# A helical minibinder against a Streptomyces NIPSNAP domain-containing protein

The binder covers a mixed surface on its target, a NIPSNAP domain-containing protein from Streptomyces: a stretch of β-sheet, the helices beside it and an adjoining loop. Hydrophobic side chains, charged groups and exposed backbone all lie within reach.

Target sequence: MTENGTPKLPYTEGSVWSLQFIQVKPGATSKYLDHLRGTWTPLMEEAKRQGVLTGYRILMGPPSGADDWNVLLVVEVPNMSSLDGYGQKIAAIEAGIRNGEHPTGTAELRGVLGAKLVREITLH

Starting binder sequence: GAREMIEEALKELAKAKSKDEFKEKFFLHVDTIAPMVHKFSPEERKLFLDFANNGEEIYKALKAAQ

Computed backbone of the complex, before any changes:
Amino acid sequence: MTENGTPKLPYTEGSVWSLQFIQVKPGATSKYLDHLRGTWTPLMEEAKRQGVLTGYRILMGPPSGADDWNVLLVVEVPNMSSLDGYGQKIAAIEAGIRNGEHPTGTAELRGVLGAKLVREITLH
Amino acid sequence: GAREMIEEALKELAKAKSKDEFKEKFFLHVDTIAPMVHKFSPEERKLFLDFANNGEEIYKALKAAQ
Repeated sequence: MTENGTPKLPYTEGSVWSLQFIQVKPGATSKYLDHLRGTWTPLMEEAKRQGVLTGYRILMGPPSGADDWNVLLVVEVPNMSSLDGYGQKIAAIEAGIRNGEHPTGTAELRGVLGAKLVREITLH
Repeated sequence: GAREMIEEALKELAKAKSKDEFKEKFFLHVDTIAPMVHKFSPEERKLFLDFANNGEEIYKALKAAQ
């Protein structure tokens, strides 16, 4: 017998994903990837080790048009509350693990087209 | 909100001892703020994107203030 309080949603909510849409400038891909390898990735690995985030991804692909992203930075956290104080937690980790020079960059390696927070769902 | 996070980032960025150090930290500050966009109003989102996409002008402004 179906309970009167049948499921109100056709899905279950899962992890929260932060998506940052990046357009790397023509000719800057190698330098930008070097920057990510030397700075962003070590920070993400330590943040993951400390449980501040559960995963991260760098996705790269050809843009759909001239004004589209070609790199997508992804951070996964288990829920919305994990983002409370996120900036302070990341800043503390960065201060504790950085001790040297990183690749020389140009001012114009990339543009940020936008950012979006999404929730993974599983349909029933 | 976005303004407070950007102001805090600017305080830290003003401490950079070289343009290369500034650029490195600038990207990291932008990437650290980006997950918080879900809390931003449309105006705050524009403020964030203006910050994120104007690193060279920010560097020049910080240098001029010193």

All structures and effects described here come from computational prediction, not measurement.

The binder's second helix supplies most of the starting interface, running from the target loop around H102 to target L83 and L117. Its third helix lies along the target strand that carries V112 and A115. Each round makes one swap in the reference, meaning the best design so far.

## Round 1: N to L at position 53

Against the reference, N to L at position 53 is predicted to make a poorer binder, and the swap is dropped. Binder N53, on the third helix, rests against target V112 and hydrogen-bonds to its backbone. Leucine is similar in size but its side chain cannot form that bond, which may explain the loss. The variant cannot be placed reliably on the target, so its contacts are unknown.

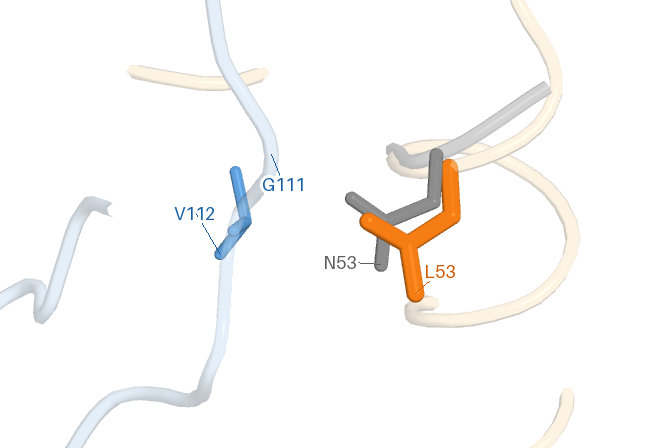
N to L at position 53, overlaid on the earlier design's pose, with the old side chain gray, the new one orange and target G111 and V112 blue. Dashes in these pictures mark polar contacts in a single prediction; some don't hold up in repeat predictions, and the text doesn't count them.

## Round 2: E to H at position 24

Swapped into the reference, E to H at position 24 boosts predicted binding and is carried forward. On the second helix, binder E24 touches target T39 and hydrogen-bonds to target H102. Histidine stays against both, gives up the hydrogen bond and adds target N99. The gain may come from removing a negative charge near the target's acidic E94.

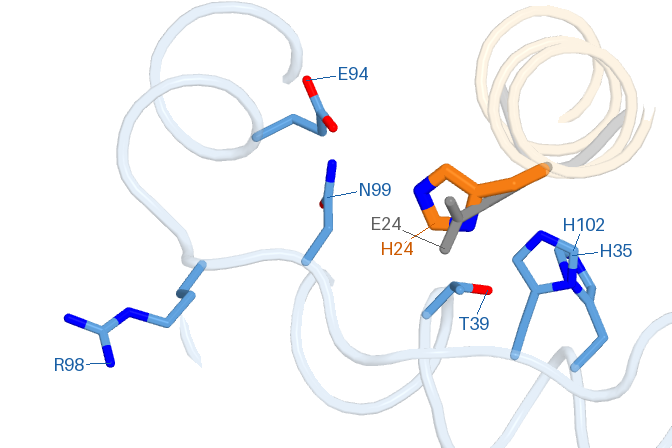
E to H at position 24, with target T39, E94, N99 and H102.

## Round 3: P to M at position 35

For P to M at position 35, predicted binding moves sharply upward, and M35 joins H24 in the reference. Binder P35 sits in the second helix against target S18 and Y86. Methionine keeps both and extends to target V75. Farther along, binder D20, E21 and K23 gain contacts with the target loop, while binder F27, L28 and D31 shed some of theirs.

A flexible hydrophobic side chain probably fills this space better, and replacing proline may also relieve strain in the helix. The swap does not separate these effects.

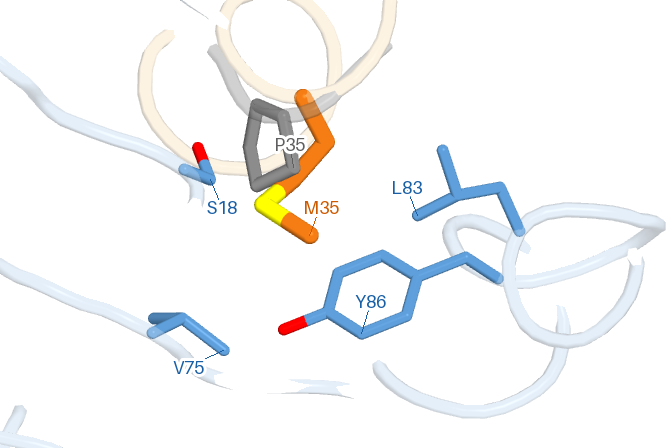
P to M at position 35, among target S18, V75, L83 and Y86.

## Round 4: A to Y at position 52

Compared with the reference, A to Y at position 52 is predicted to give a far poorer binder, so alanine stays. Binder A52, on the third helix, lies against target V112 while its backbone hydrogen-bonds to target R110. So close an approach probably leaves no room for a tyrosine ring, although the variant yields no dependable placement to confirm a clash.

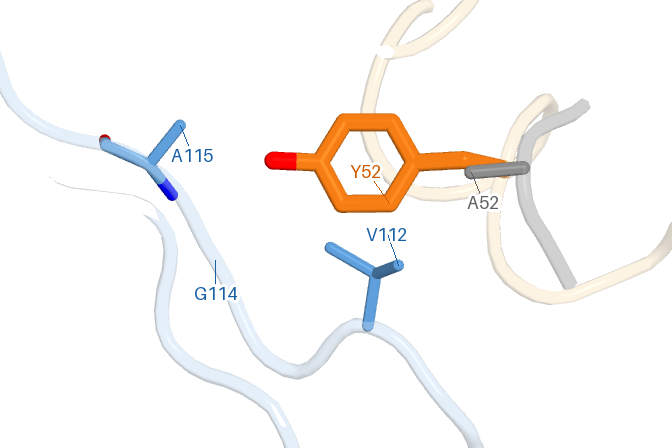
A to Y at position 52, beside target V112, G114 and A115.

## Round 5: H to E at position 38

Introducing H to E at position 38 severely impairs modelled binding, and the reference stands. Binder H38, late in the second helix, contacts target M80 and L117, whereas glutamate retains only L117. Distant contacts also disappear, including the salt bridge from binder K23 to target E108. A carboxylate is costly to take out of water and probably suits this hydrophobic patch much less than a histidine ring does.

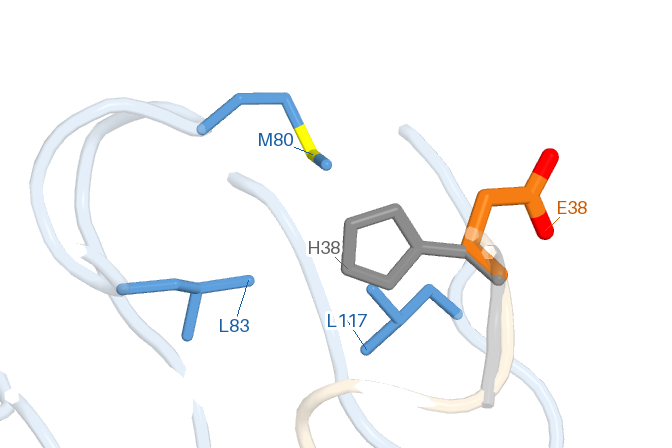
H to E at position 38, facing target M80, L83 and L117.

## Round 6: H to N at position 24

With H to N at position 24, predicted binding shows no clear movement, and histidine is retained. In the current reference, binder H24 hydrogen-bonds to target E94 and lies against target H102 and P103. Asparagine only grazes target T39 and H102, while binder K25 gains a salt bridge to E94 and other nearby contacts shift. This suggests that avoiding glutamate's charge matters more than the ring's contacts, though the new bridge could be compensating.

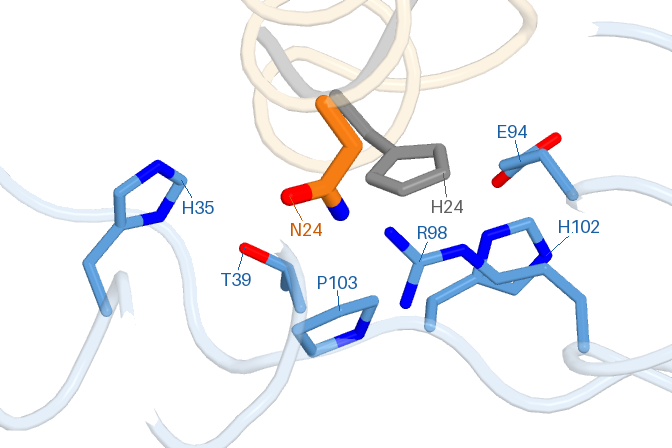
H to N at position 24, with target T39, E94, H102 and P103.

## Round 7: D to G at position 20

Against the reference, D to G at position 20 is expected to leave binding about the same, and it is not kept. Binder D20, early in the second helix, hydrogen-bonds to target T104. Glycine loses that bond and has only faint contact with target H102 and P103. A few contacts elsewhere lapse too, yet this link to the loop appears dispensable.

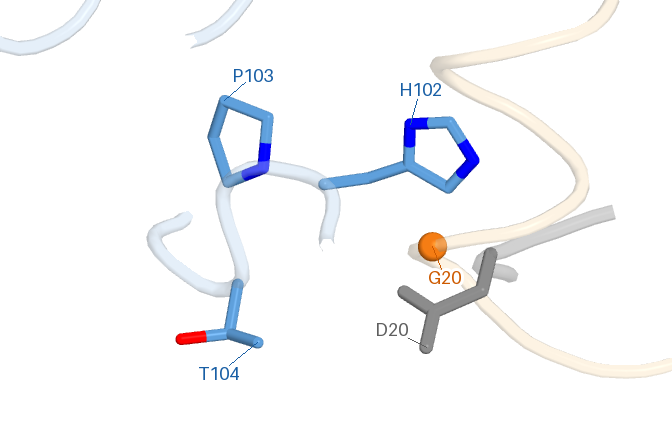
D to G at position 20, near target H102, P103 and T104.

## Round 8: F to D at position 27

Placed in the reference, F to D at position 27 strengthens predicted binding and is carried forward with H24 and M35. Binder F27, on the second helix, leans on target H35 and W40. Aspartate takes different partners: it nestles against target G105 and T106, hydrogen-bonds to both the side chain and backbone of T106, and forms a salt bridge with target R110.

This polar network seems to outweigh the lost aromatic contacts, as well as a lost hydrogen bond from binder D31 to target W40. A charge can pay its way at an interface when donors and an opposite charge surround it.

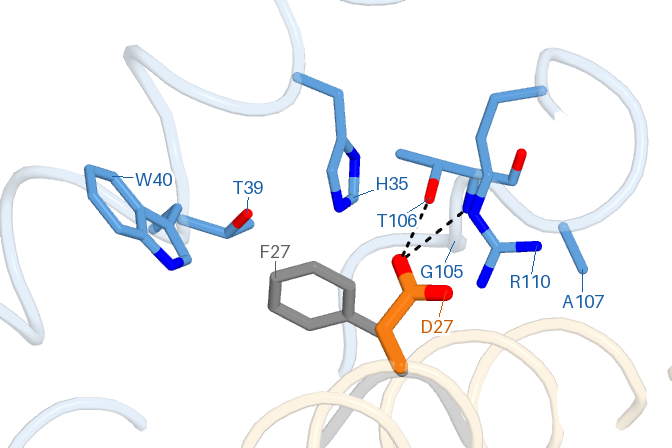
F to D at position 27, among target H35, W40, G105, T106 and R110.

## Round 9: L to I at position 49

For L to I at position 49, computed binding stays roughly level, and leucine remains. On the third helix, binder L49 touches target V112. Isoleucine meets target G114 instead, and binder N53 loses its packing against V112. Either hydrophobic shape seems acceptable along this strand.

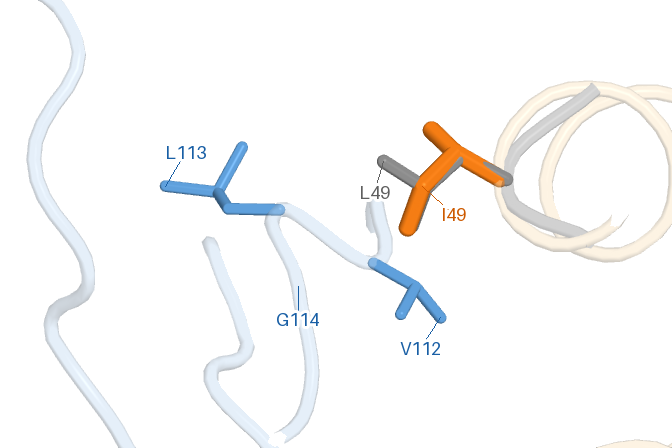
L to I at position 49, along target V112, L113 and G114.

## Round 10: K to E at position 23

Relative to the reference, K to E at position 23 is predicted to give an essentially unchanged binder, so lysine stays. Binder K23, on the second helix, contacts target T104 and forms a salt bridge with target E108. Glutamate hydrogen-bonds to T104 but brings a like charge close to E108. The new bond may offset the repulsion, or water may screen charges here.

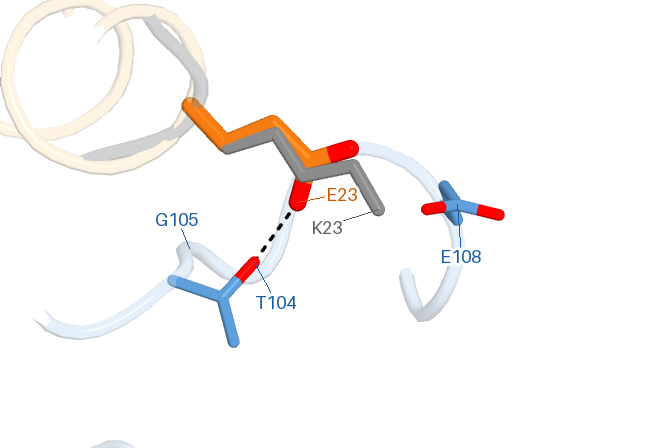
K to E at position 23, with target T104, G105 and E108.

## Round 11: F to L at position 26

Swapping F to L at position 26 does not appreciably alter predicted binding, and the reference is kept. Binder F26, on the second helix, rests on target A107, which the smaller leucine hardly reaches. Elsewhere, binder M35 picks up target L83 and binder H24 loses target T39. The ring's contact with A107 appears to contribute little.

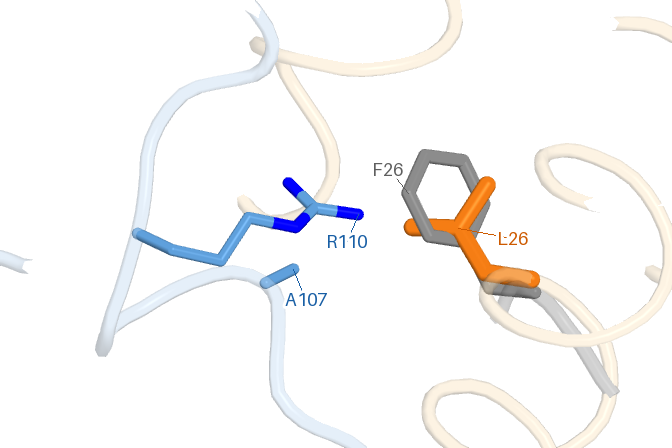
F to L at position 26, beside target A107 and R110.

## Round 12: T to G at position 32

With T to G at position 32, modelled binding holds about steady, and threonine is retained. Binder T32, midway along the second helix, contacts target Y86, G87 and I90, while glycine merely brushes G87. Binder A34 and M35 also lose contacts, and binder F48 gains target V112. Less packing and a more flexible helix would ordinarily carry a cost, so the contacts do not explain this result.

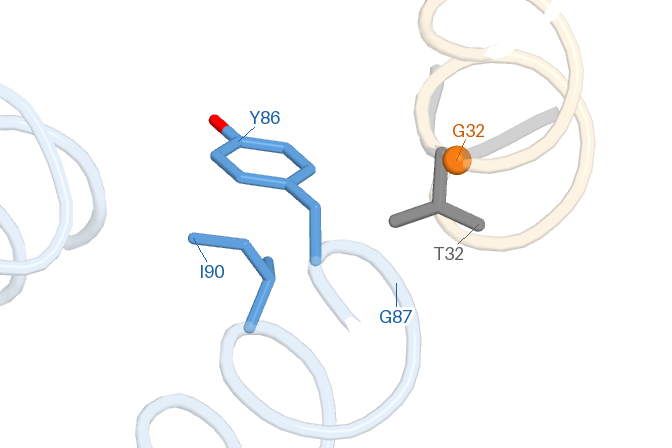
T to G at position 32, opposite target Y86, G87 and I90.

## Round 13: H to Y at position 24

Against the reference, H to Y at position 24 is predicted to make a comparable binder and is not adopted. Binder H24 now touches target T39, E94 and P103, with a hydrogen bond to E94. Tyrosine preserves all of this and adds target H102, while binder K25 comes near the like-charged target R98. Asparagine and tyrosine each match histidine, consistent with a preference for a neutral side chain with little regard to size.

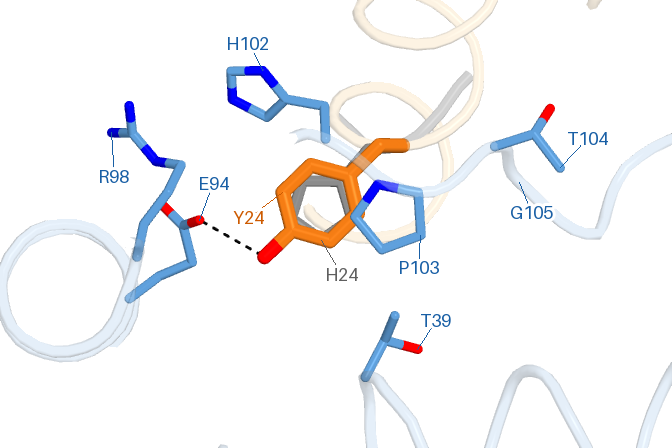
H to Y at position 24, among target T39, E94, R98, H102 and P103.

## Round 14: L to K at position 49

Introducing L to K at position 49 has little effect on expected binding, so leucine stays. Lysine trades leucine's contact with target V112 for target L113 and G114, and binder F48 comes against V112. Lysine's long hydrocarbon stem can plausibly lie along the strand while its charged tip remains in water.

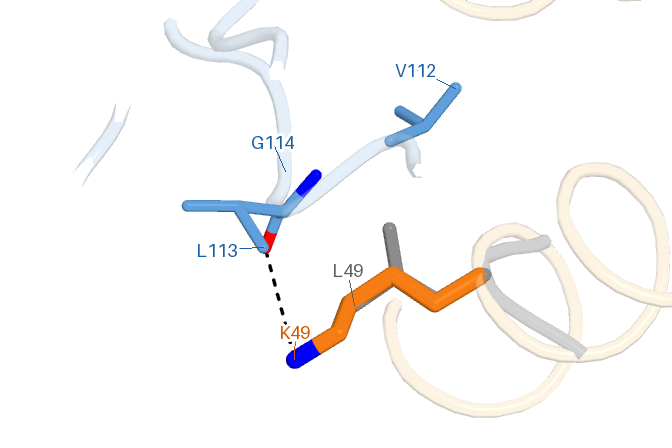
L to K at position 49, along target V112, L113 and G114.

## Round 15: E to Q at position 21

For E to Q at position 21, predicted binding moves neither clearly up nor down, and the reference stands. Binder E21, early in the second helix, lies against target H102. Glutamine only skims target H102 and P103, while binder K23 gains target G105. Neither the charge nor the closer contact at position 21 seems important.

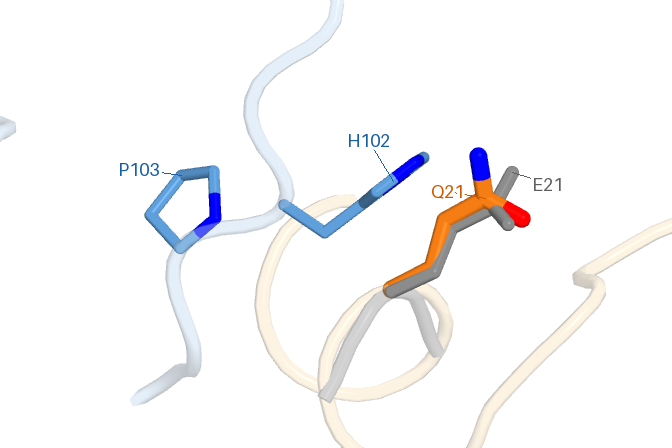
E to Q at position 21, near target H102 and P103.

## Round 16: D to N at position 31

Compared with the reference, D to N at position 31 is predicted to leave binding much as it is, and aspartate remains. From the middle of the binder's second helix, both side chains hydrogen-bond to target Q20. That bond evidently needs no negative charge. Because it survives, the swap does not reveal how much it is worth.

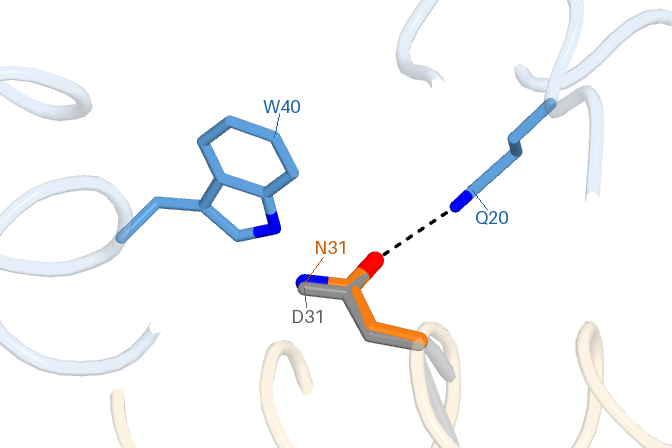
D to N at position 31, with target Q20 and W40.

## Round 17: K to D at position 23

Swapped into the reference, K to D at position 23 scarcely changes computed binding and is set aside. Aspartate stays against target T104 and adds a hydrogen bond to it. It gives up the salt bridge to target E108, which binder K19 takes over. Together with the glutamate variant, this suggests that position 23 needs no particular charge.

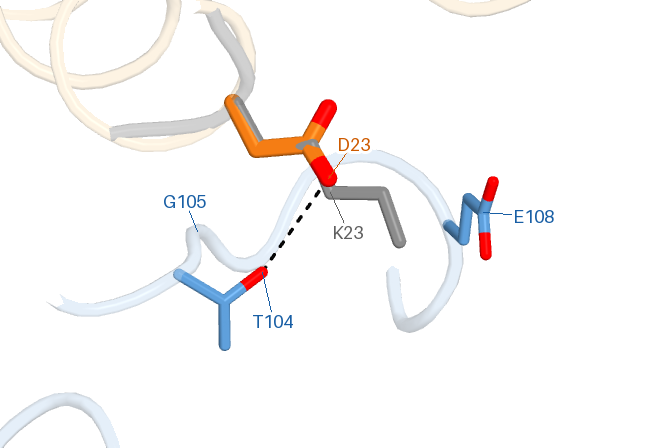
K to D at position 23, with target T104, G105 and E108.

## Round 18: V to L at position 37

With V to L at position 37, predicted binding moves downward, so valine is kept. Binder V37, on the second helix, fits against target A115 and K116. Leucine contacts only A115, and binder A34 loses its contact with target Q20. The longer side chain may hold the helix away from the sheet.

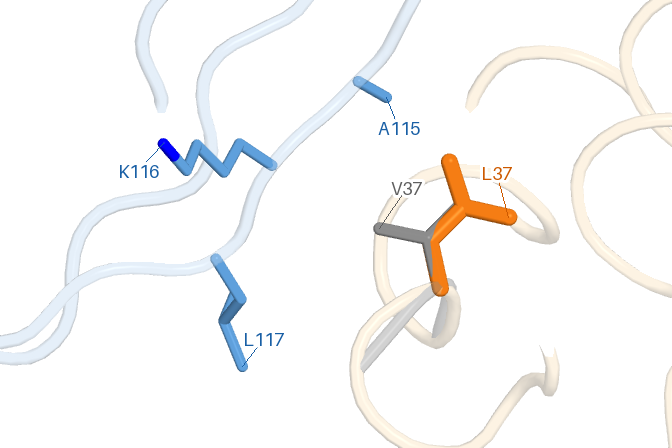
V to L at position 37, against target A115, K116 and L117.

## The best design

The best design is the reference set in round 8, combining E to H at position 24, F to D at position 27 and P to M at position 35. It is predicted to bind far better than the start, and its interface is modelled with confidence.

Final binder sequence: GAREMIEEALKELAKAKSKDEFKHKFDLHVDTIAMMVHKFSPEERKLFLDFANNGEEIYKALKAAQ

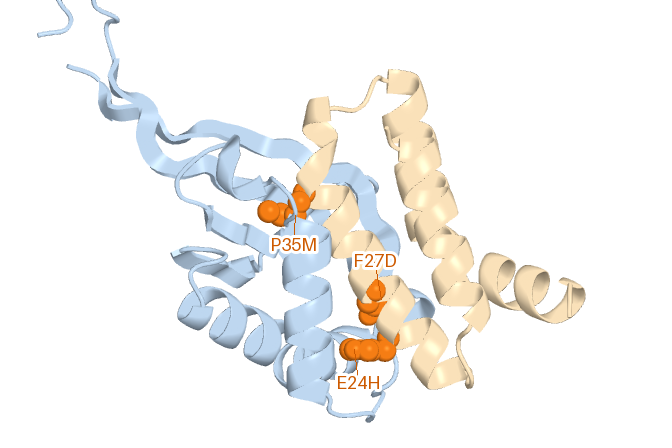
The whole final complex, with the target pale blue, the binder pale orange and the side chains that differ from the start as orange spheres.

## What this target wants from a binder

On the binder's second helix, the predictions favor a flexible hydrophobic methionine at position 35, reaching target V75 and Y86, and an aspartate at 27, paired with target T106 and R110. At position 24, near target E94, they favor a neutral side chain, with histidine, asparagine and tyrosine all serving.

They also favor keeping the close fit along the target strand: binder V37 against target A115 and K116, binder H38 against target L117 and nearby M80, a small alanine at binder position 52, and binder N53 to bond with the backbone of target V112. Binder positions 20, 21, 23, 26, 31, 32 and 49 tolerate the swaps tried, at least singly.

The choices that the predictions disfavor in the binder are proline at 35, glutamate at 24 or 38, phenylalanine at 27, a bulky tyrosine at 52, and leucine at 37 or 53.